The binder, a nanobody, covers a patch of strands and loops on a bacterial B box-type domain-containing protein. This surface mixes hydrophobic side chains with charged ones. All structures and binding outcomes here are computed, and none is measured in a laboratory.

Target: MVIKILESSPLEIIDNFIRDIWVECCGHLSHFLYKKSEVPMNIKLSSFAVGDVLEYEYDFGTTTHIKLKIIDKIESVKDKMIIVLFRNIEPEYKCVECGKIANMICRNCLEFLCEECMDKHECVEEIGEDIVVPLVNSPRTGECAYTGCDEKLVKKYFPKEII

Starting binder: QVQLQESGGGLVQAGGSLRLSCAASGNIPSRYIMGWYRQAPGKERELVAGIVSSGNTFYADSVKGRFTISRDNAKNTVYLQMNSLKPEDTAVYYCAVVDLLRSAYDDDYIYWGQGTQVTVSS

A model of the two together, with the target as the first chain:
């Protein structure tokens, strides 16, 4: 994913964005790391240089890890705080049972499944069918209570030309 | 206005290489992202690689280490060197230019080429 963001923005603006689009399930704690050290969320993006990498972690129990790289600084028109320029598509996962395209994930073991093979899955037999849920386009798919983003909420980040 | 013309597509065997070119003409923005996207039949268009006007590059995970994006500023041309091609790389490849100086809500903030077919046989 590639975004345009005002450099006057605090990291909190990015935390809210990541929650809105990818990770928010239960209001877990999150933090940013720079060179392995935690940084306060009130730090502005202008404090970082092109080429810098930040790490973001959401939920300290079942942690979702995201990396952020500063790829450019530009003088541009002021649109909004964050605009999505490029959105990645969901990777094509294979069902572990049959090798067909998966559309489901087990929340217990994080294995990918097609709907035809769900009943064969060991966790379904041990825990129940509710342990297997639809895949979503997120690094948090299958984790905790995460079921996807609110499409109406995230519309504000996307220009009409994004794919 | 920006016009984009892709070339260099074709048929290649798995493990082979191709080099795509995207020639840009017209009123090219001074701050941009030029990128390559691809679309296979029945799939959504996906990002492959991009290059910022400052020279920084980025890649989709599926192509990292195999594909290299580059540019020739004198010719206003961006290249995609595709190595170790797989049947899964079969798609129409599109060049695009994002004008980083425009509002993302303007109709003219992104321009697309017509596409070039890449077919990788097994």

Numbering runs sequentially along each chain rather than following an antibody scheme. Each round makes replacements in the reference, the best binder so far, whose three recognition loops are CDR1, CDR2 and CDR3.

## Round 1

With I to E at position 33 and A to M at position 104, would the binder beat the reference? Probably not; it is predicted to fall short.

In CDR1, E33 still touches target F86 but puts a negative charge near target D72, a likely repulsion. In CDR3, M104 leaves target I83 and P159 for V77 and K78. The pose shifts, and binder R31 loses its salt bridge to target D72.

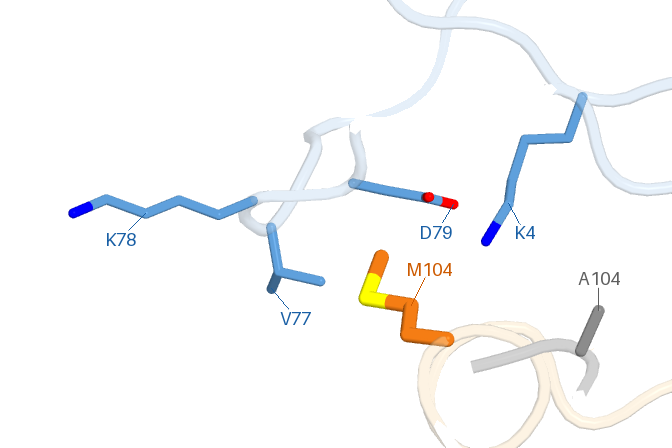
A to M at position 104 near target V77, K78 and D79, with the old binder laid onto the new pose (old side chain gray, new orange, target blue). Dashes in these pictures mark polar contacts in a single prediction; only those that persist from model to model count as bonds in the text.

## Round 2

Are F to Y at position 58, L to Y at 100 and Y to Q at 109 an upgrade? No, a large predicted downgrade.

The original residues make hydrophobic contacts: F58 with target V2, I71 and F86, L100 with target I74, and Y109 with target L85. More polar groups may suit these spots poorly, but no reliable pose emerges to check.

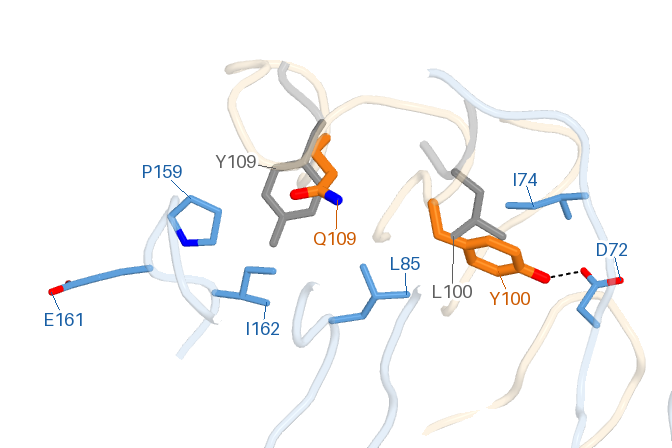
L to Y at position 100 and Y to Q at 109, with target I74 and L85.

## Round 3

Is a variant with I to G at position 33, S to T at 54 and N to M at 56 worse at binding? Yes, it is predicted to be far worse.

Glycine removes the side chain resting on target F86. In CDR2, methionine cannot repeat the hydrogen bond from N56 to the backbone of target I71. Either loss could matter, though the pose is too uncertain to tell.

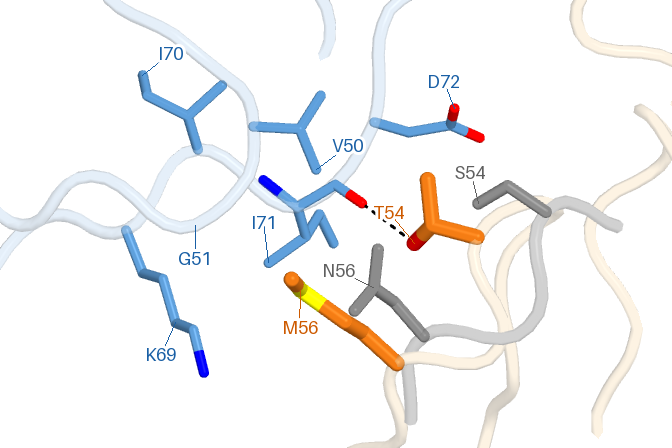
N to M at position 56 and S to T at 54, near target I71 and D72.

## Round 4

True or false: I to N at position 33 and L to I at 100 would cost some binding. True, a large loss is predicted.

Asparagine brings a polar group to the site beside target F86, while isoleucine reshapes the side chain that meets target I74. Without a trustworthy pose, the cause stays open.

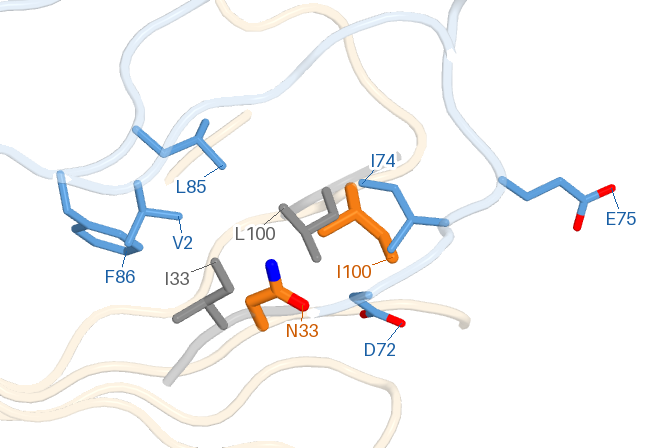
L to I at position 100 and I to N at 33, with target I74 and F86.

## Round 5

If built with R to F at position 31 and V to G at 98, would the binder outdo the reference? Probably not; the modelled binding is weaker.

Phenylalanine cannot form the salt bridge R31 makes with target D72, and glycine lacks the side chain V98 sets against target F86. The variant's own placement is uncertain.

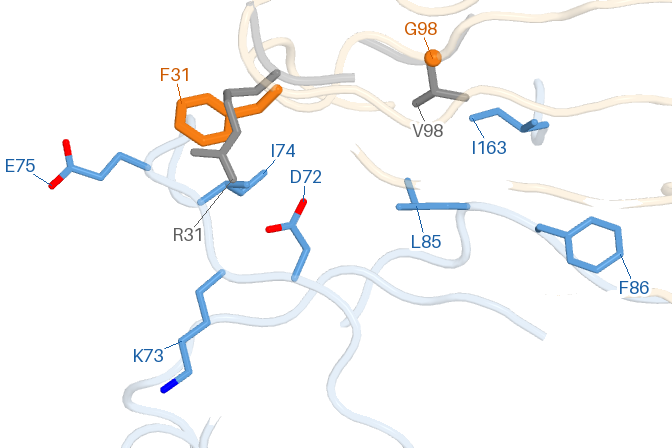
R to F at position 31 and V to G at 98, with target D72, I74 and F86.

## Round 6

Do S to D at position 54 and D to G at 107 make an upgrade? No, a computed downgrade.

S54 only grazes target I71 and D72, but aspartate here puts like charges close together. Position 107 has no lasting contact in either form, so repulsion from target D72 seems the likelier cause.

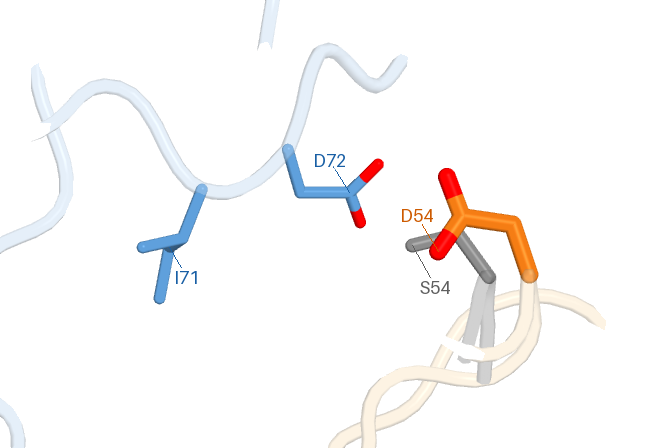
S to D at position 54 beside target I71 and D72.

## Round 7

Do A to L at position 104 and I to L at 110 make binding worse? No, it is predicted to be better.

L104 keeps alanine's contacts with target D79 and I83 and adds a backbone-to-backbone hydrogen bond with target K160. L110 settles against target E161 and I163, where isoleucine only brushed E161. Binder D108 gains a salt bridge to target K160, while binder R31 loses its own to target D72. A closer fit along the target's tail plausibly explains the gain. Both replacements join the reference.

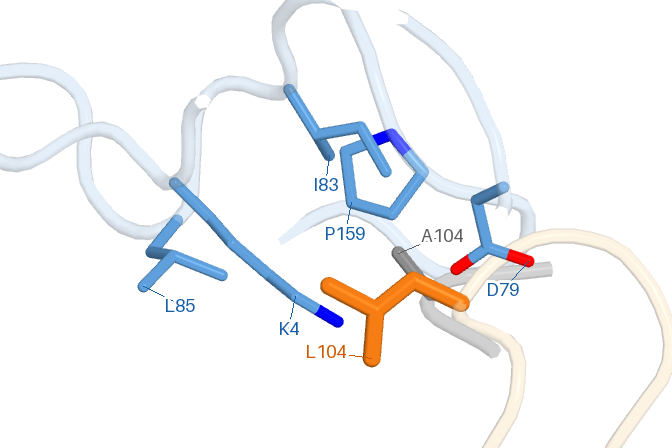
A to L at position 104 among target D79, I83, L85 and P159.

## Round 8

True or false: N to V at position 56 and F to N at 58 would weaken binding. True, and sharply so in the prediction.

V56 still touches target I71 but cannot hydrogen-bond to its backbone, and the smaller N58 loses target V2. The binder's framework also lets go, with Y37 and L47 leaving target F86 and E46 leaving target I89. These CDR2 residues may help seat the whole nanobody.

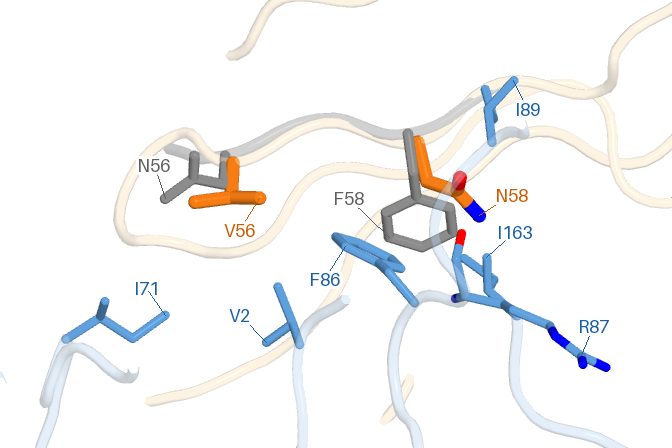
N to V at position 56 and F to N at 58 near target V2, I71 and F86, with the old binder laid onto the new pose.

## Round 9

Would Y to V at position 105 and D to A at 108 beat the reference? Probably not; they are predicted to be about even.

V105 keeps target D79 and K80 but gives up tyrosine's reach to target I83, K156, F158 and P159. A108 loses the salt bridge to target K160. These contacts appear dispensable here, though the reference stays as it is.

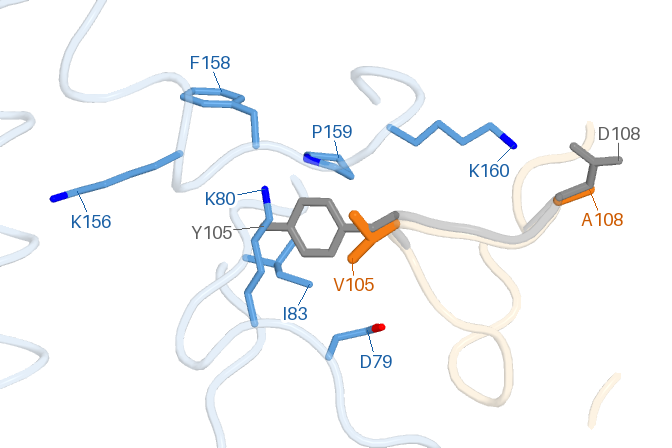
Y to V at position 105 and D to A at 108, with target I83, P159 and K160.

## Round 10

Are F to S at position 58 and L to W at 104 an upgrade? No, a steep predicted downgrade.

Serine removes the ring lying against target V2 and F86, and tryptophan may be too bulky for leucine's place by target I83. No dependable pose is available to test either idea.

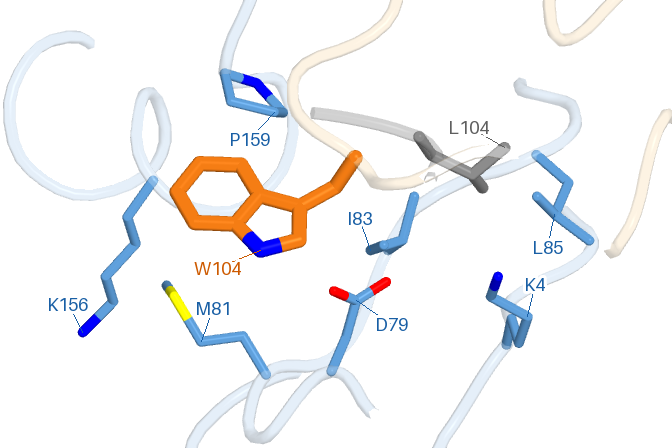
L to W at position 104 near target D79, I83 and P159.

## Round 11

Is binding worse with R to E at position 31, R to A at 102 and L to S at 104? Yes, it is predicted to be much worse.

E31 still meets target I74, and position 102 remains peripheral. S104 adds a hydrogen bond to target D79 but loses the backbone link to target K160, while binder Y105 leaves target D79 and I83. A looser CDR3 may be responsible, as may the charge reversal near acidic target residues.

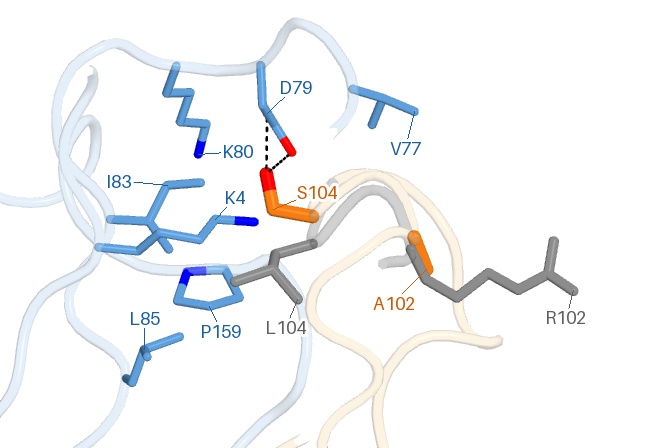
L to S at position 104 and R to A at 102, with target V77, D79 and I83.

## Round 12

True or false: N to Y at position 56, S to Y at 103 and Y to V at 105 would cost binding. True, the computed loss is large.

No convincing pose forms. V105 was tolerated in round 9, so suspicion falls on the new tyrosines. They replace small hydrogen-bonding residues, N56 at target I71 and S103 at target D79.

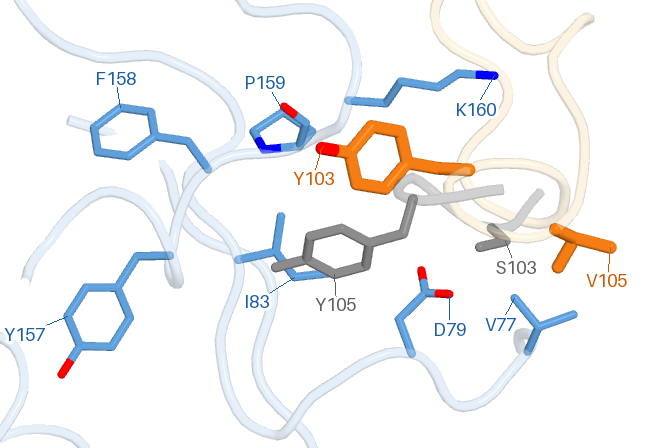
Y to V at position 105 and S to Y at 103 near target D79 and I83, with the variant laid onto the earlier design's pose.

## Round 13

Given V to T at position 52, R to K at 102 and Y to H at 105, would the binder beat the reference? Most likely, yes; stronger binding is predicted.

Threonine is shaped like valine but carries a hydroxyl, which hydrogen-bonds to target D72. T52 also reaches target I74, and binder R31 forms a salt bridge with target E75. K102 hardly touches the target, and H105 keeps only target I83. The new polar pairings may outweigh the lost CDR3 contacts, but no single replacement can take the credit. All three enter the reference.

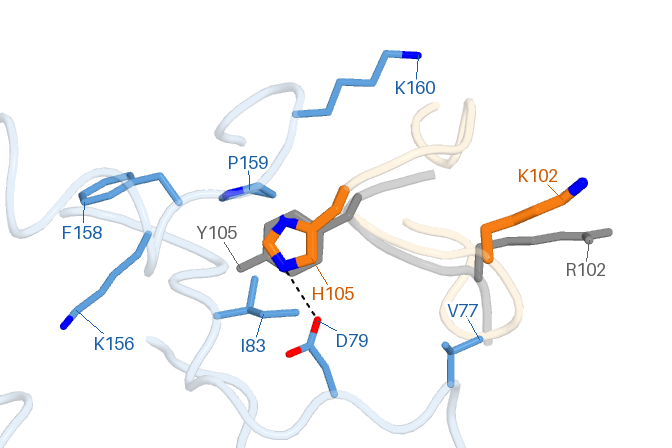
Y to H at position 105 and R to K at 102, with target V77, I83 and P159.

## Round 14

Are H to Y at position 105 and L to Q at 110 an upgrade? No, a modelled downgrade.

Y105 regains target P159, but polar Q110 only skims target E161 and I163. Binder L104 and D108 lose their links to target K160, although binder D107 gains a salt bridge there. Losing leucine's fit against the tail may be the main cost.

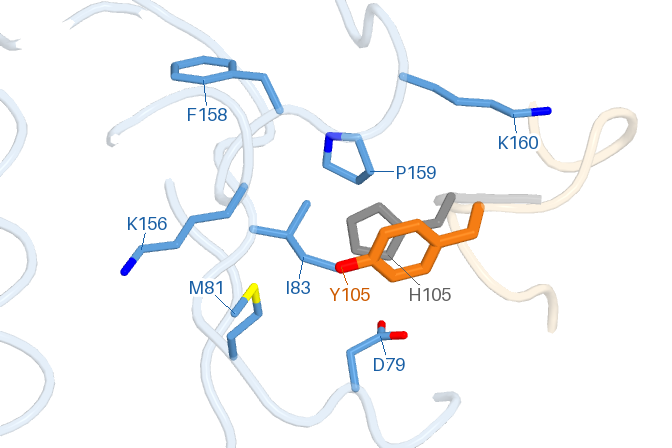
H to Y at position 105 near target I83, P159 and K160.

## Round 15

Is a binder with K to F at position 102 and L to V at 110 worse? Yes, its predicted binding is weaker.

F102 finds hydrophobic partners in target I83 and L85, but the shorter V110 has no stable contact, and binder R31 loses its salt bridge to target E75. The added packing apparently fails to compensate.

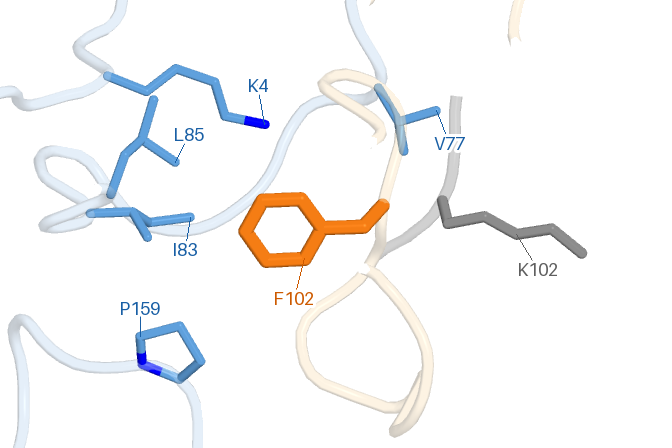
K to F at position 102 beside target I83 and L85.

## Round 16

True or false: N to P at position 56 and F to L at 58 would sacrifice binding. True, a loss is predicted.

P56 stays against target I71 and D72 but cannot donate the hydrogen bond that N56 now makes to D72. L58 keeps target V2 and trades I71 for F86. Hydrophobic contact alone seems insufficient here.

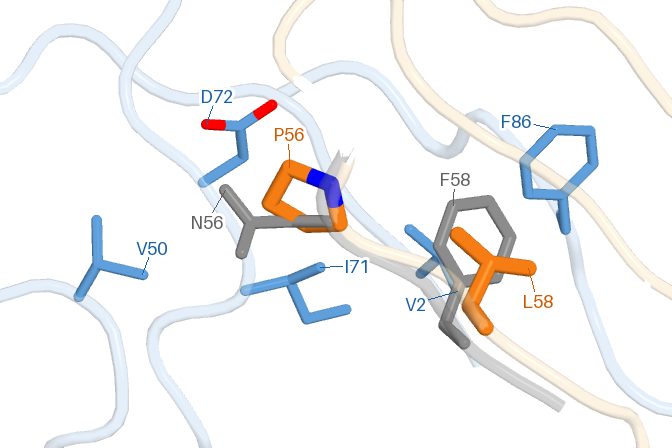
N to P at position 56 and F to L at 58, with target V2, I71, D72 and F86.

## Round 17

With S to Q at position 54 and L to H at 110, would the binder surpass the reference? Probably not; it is expected to trail.

Q54 reaches farther than serine, hydrogen-bonding to target D72 and the backbone of target K73. H110 hydrogen-bonds to target E161 but no longer covers I163, and binder L104 and D108 again lose target K160. The new bonds seem not to repay the loosened tail.

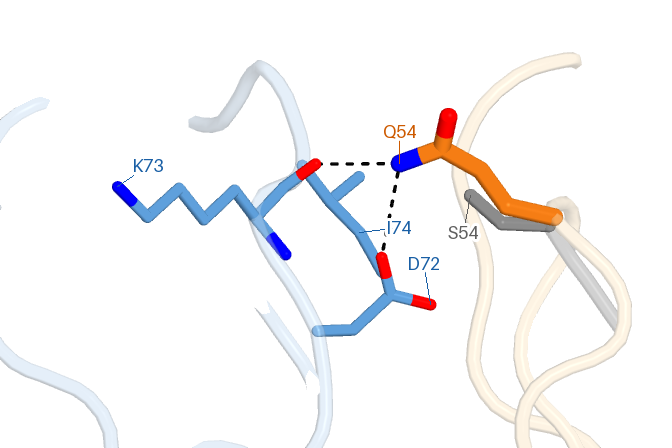
S to Q at position 54 beside target D72, K73 and I74.

## What the target asks for

The best design comes from round 13 and carries T52, K102, L104, H105 and L110. It has a confidently modelled interface and is predicted to bind far better than the start.

Final binder: QVQLQESGGGLVQAGGSLRLSCAASGNIPSRYIMGWYRQAPGKERELVAGITSSGNTFYADSVKGRFTISRDNAKNTVYLQMNSLKPEDTAVYYCAVVDLLKSLHDDDYLYWGQGTQVTVSS

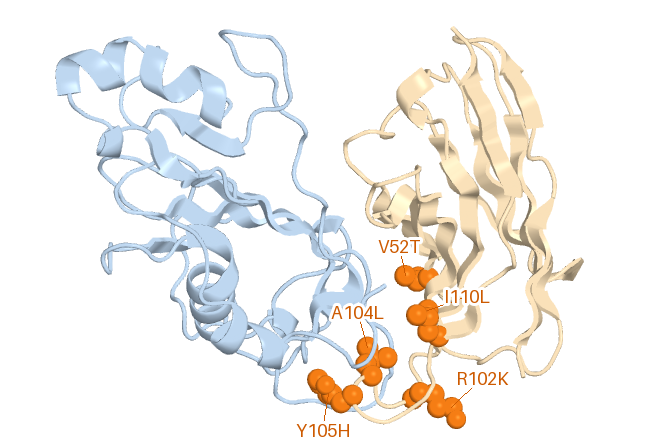
The final complex, with the target pale blue, the binder pale orange and side chains that differ from the start as orange spheres.

The predictions favor a CDR3 that holds the target's tail, with leucine at 104 against target I83 and leucine at 110 against target E161 and I163. Binder positions 102 and 105 seem less demanding. Around the target's acidic D72 and E75, they favor small hydrogen-bond donors at 52 and 56 and a positive charge at 31. They also favor keeping hydrophobic I33, the ring of F58 on target V2 and I71, and framework L47 on target F86.

They disfavor negative charge near target D72, bulky rings at 103 or 104, and trading leucine at 110 for something shorter or polar. Every round combines replacements, so these preferences for individual positions remain inferences.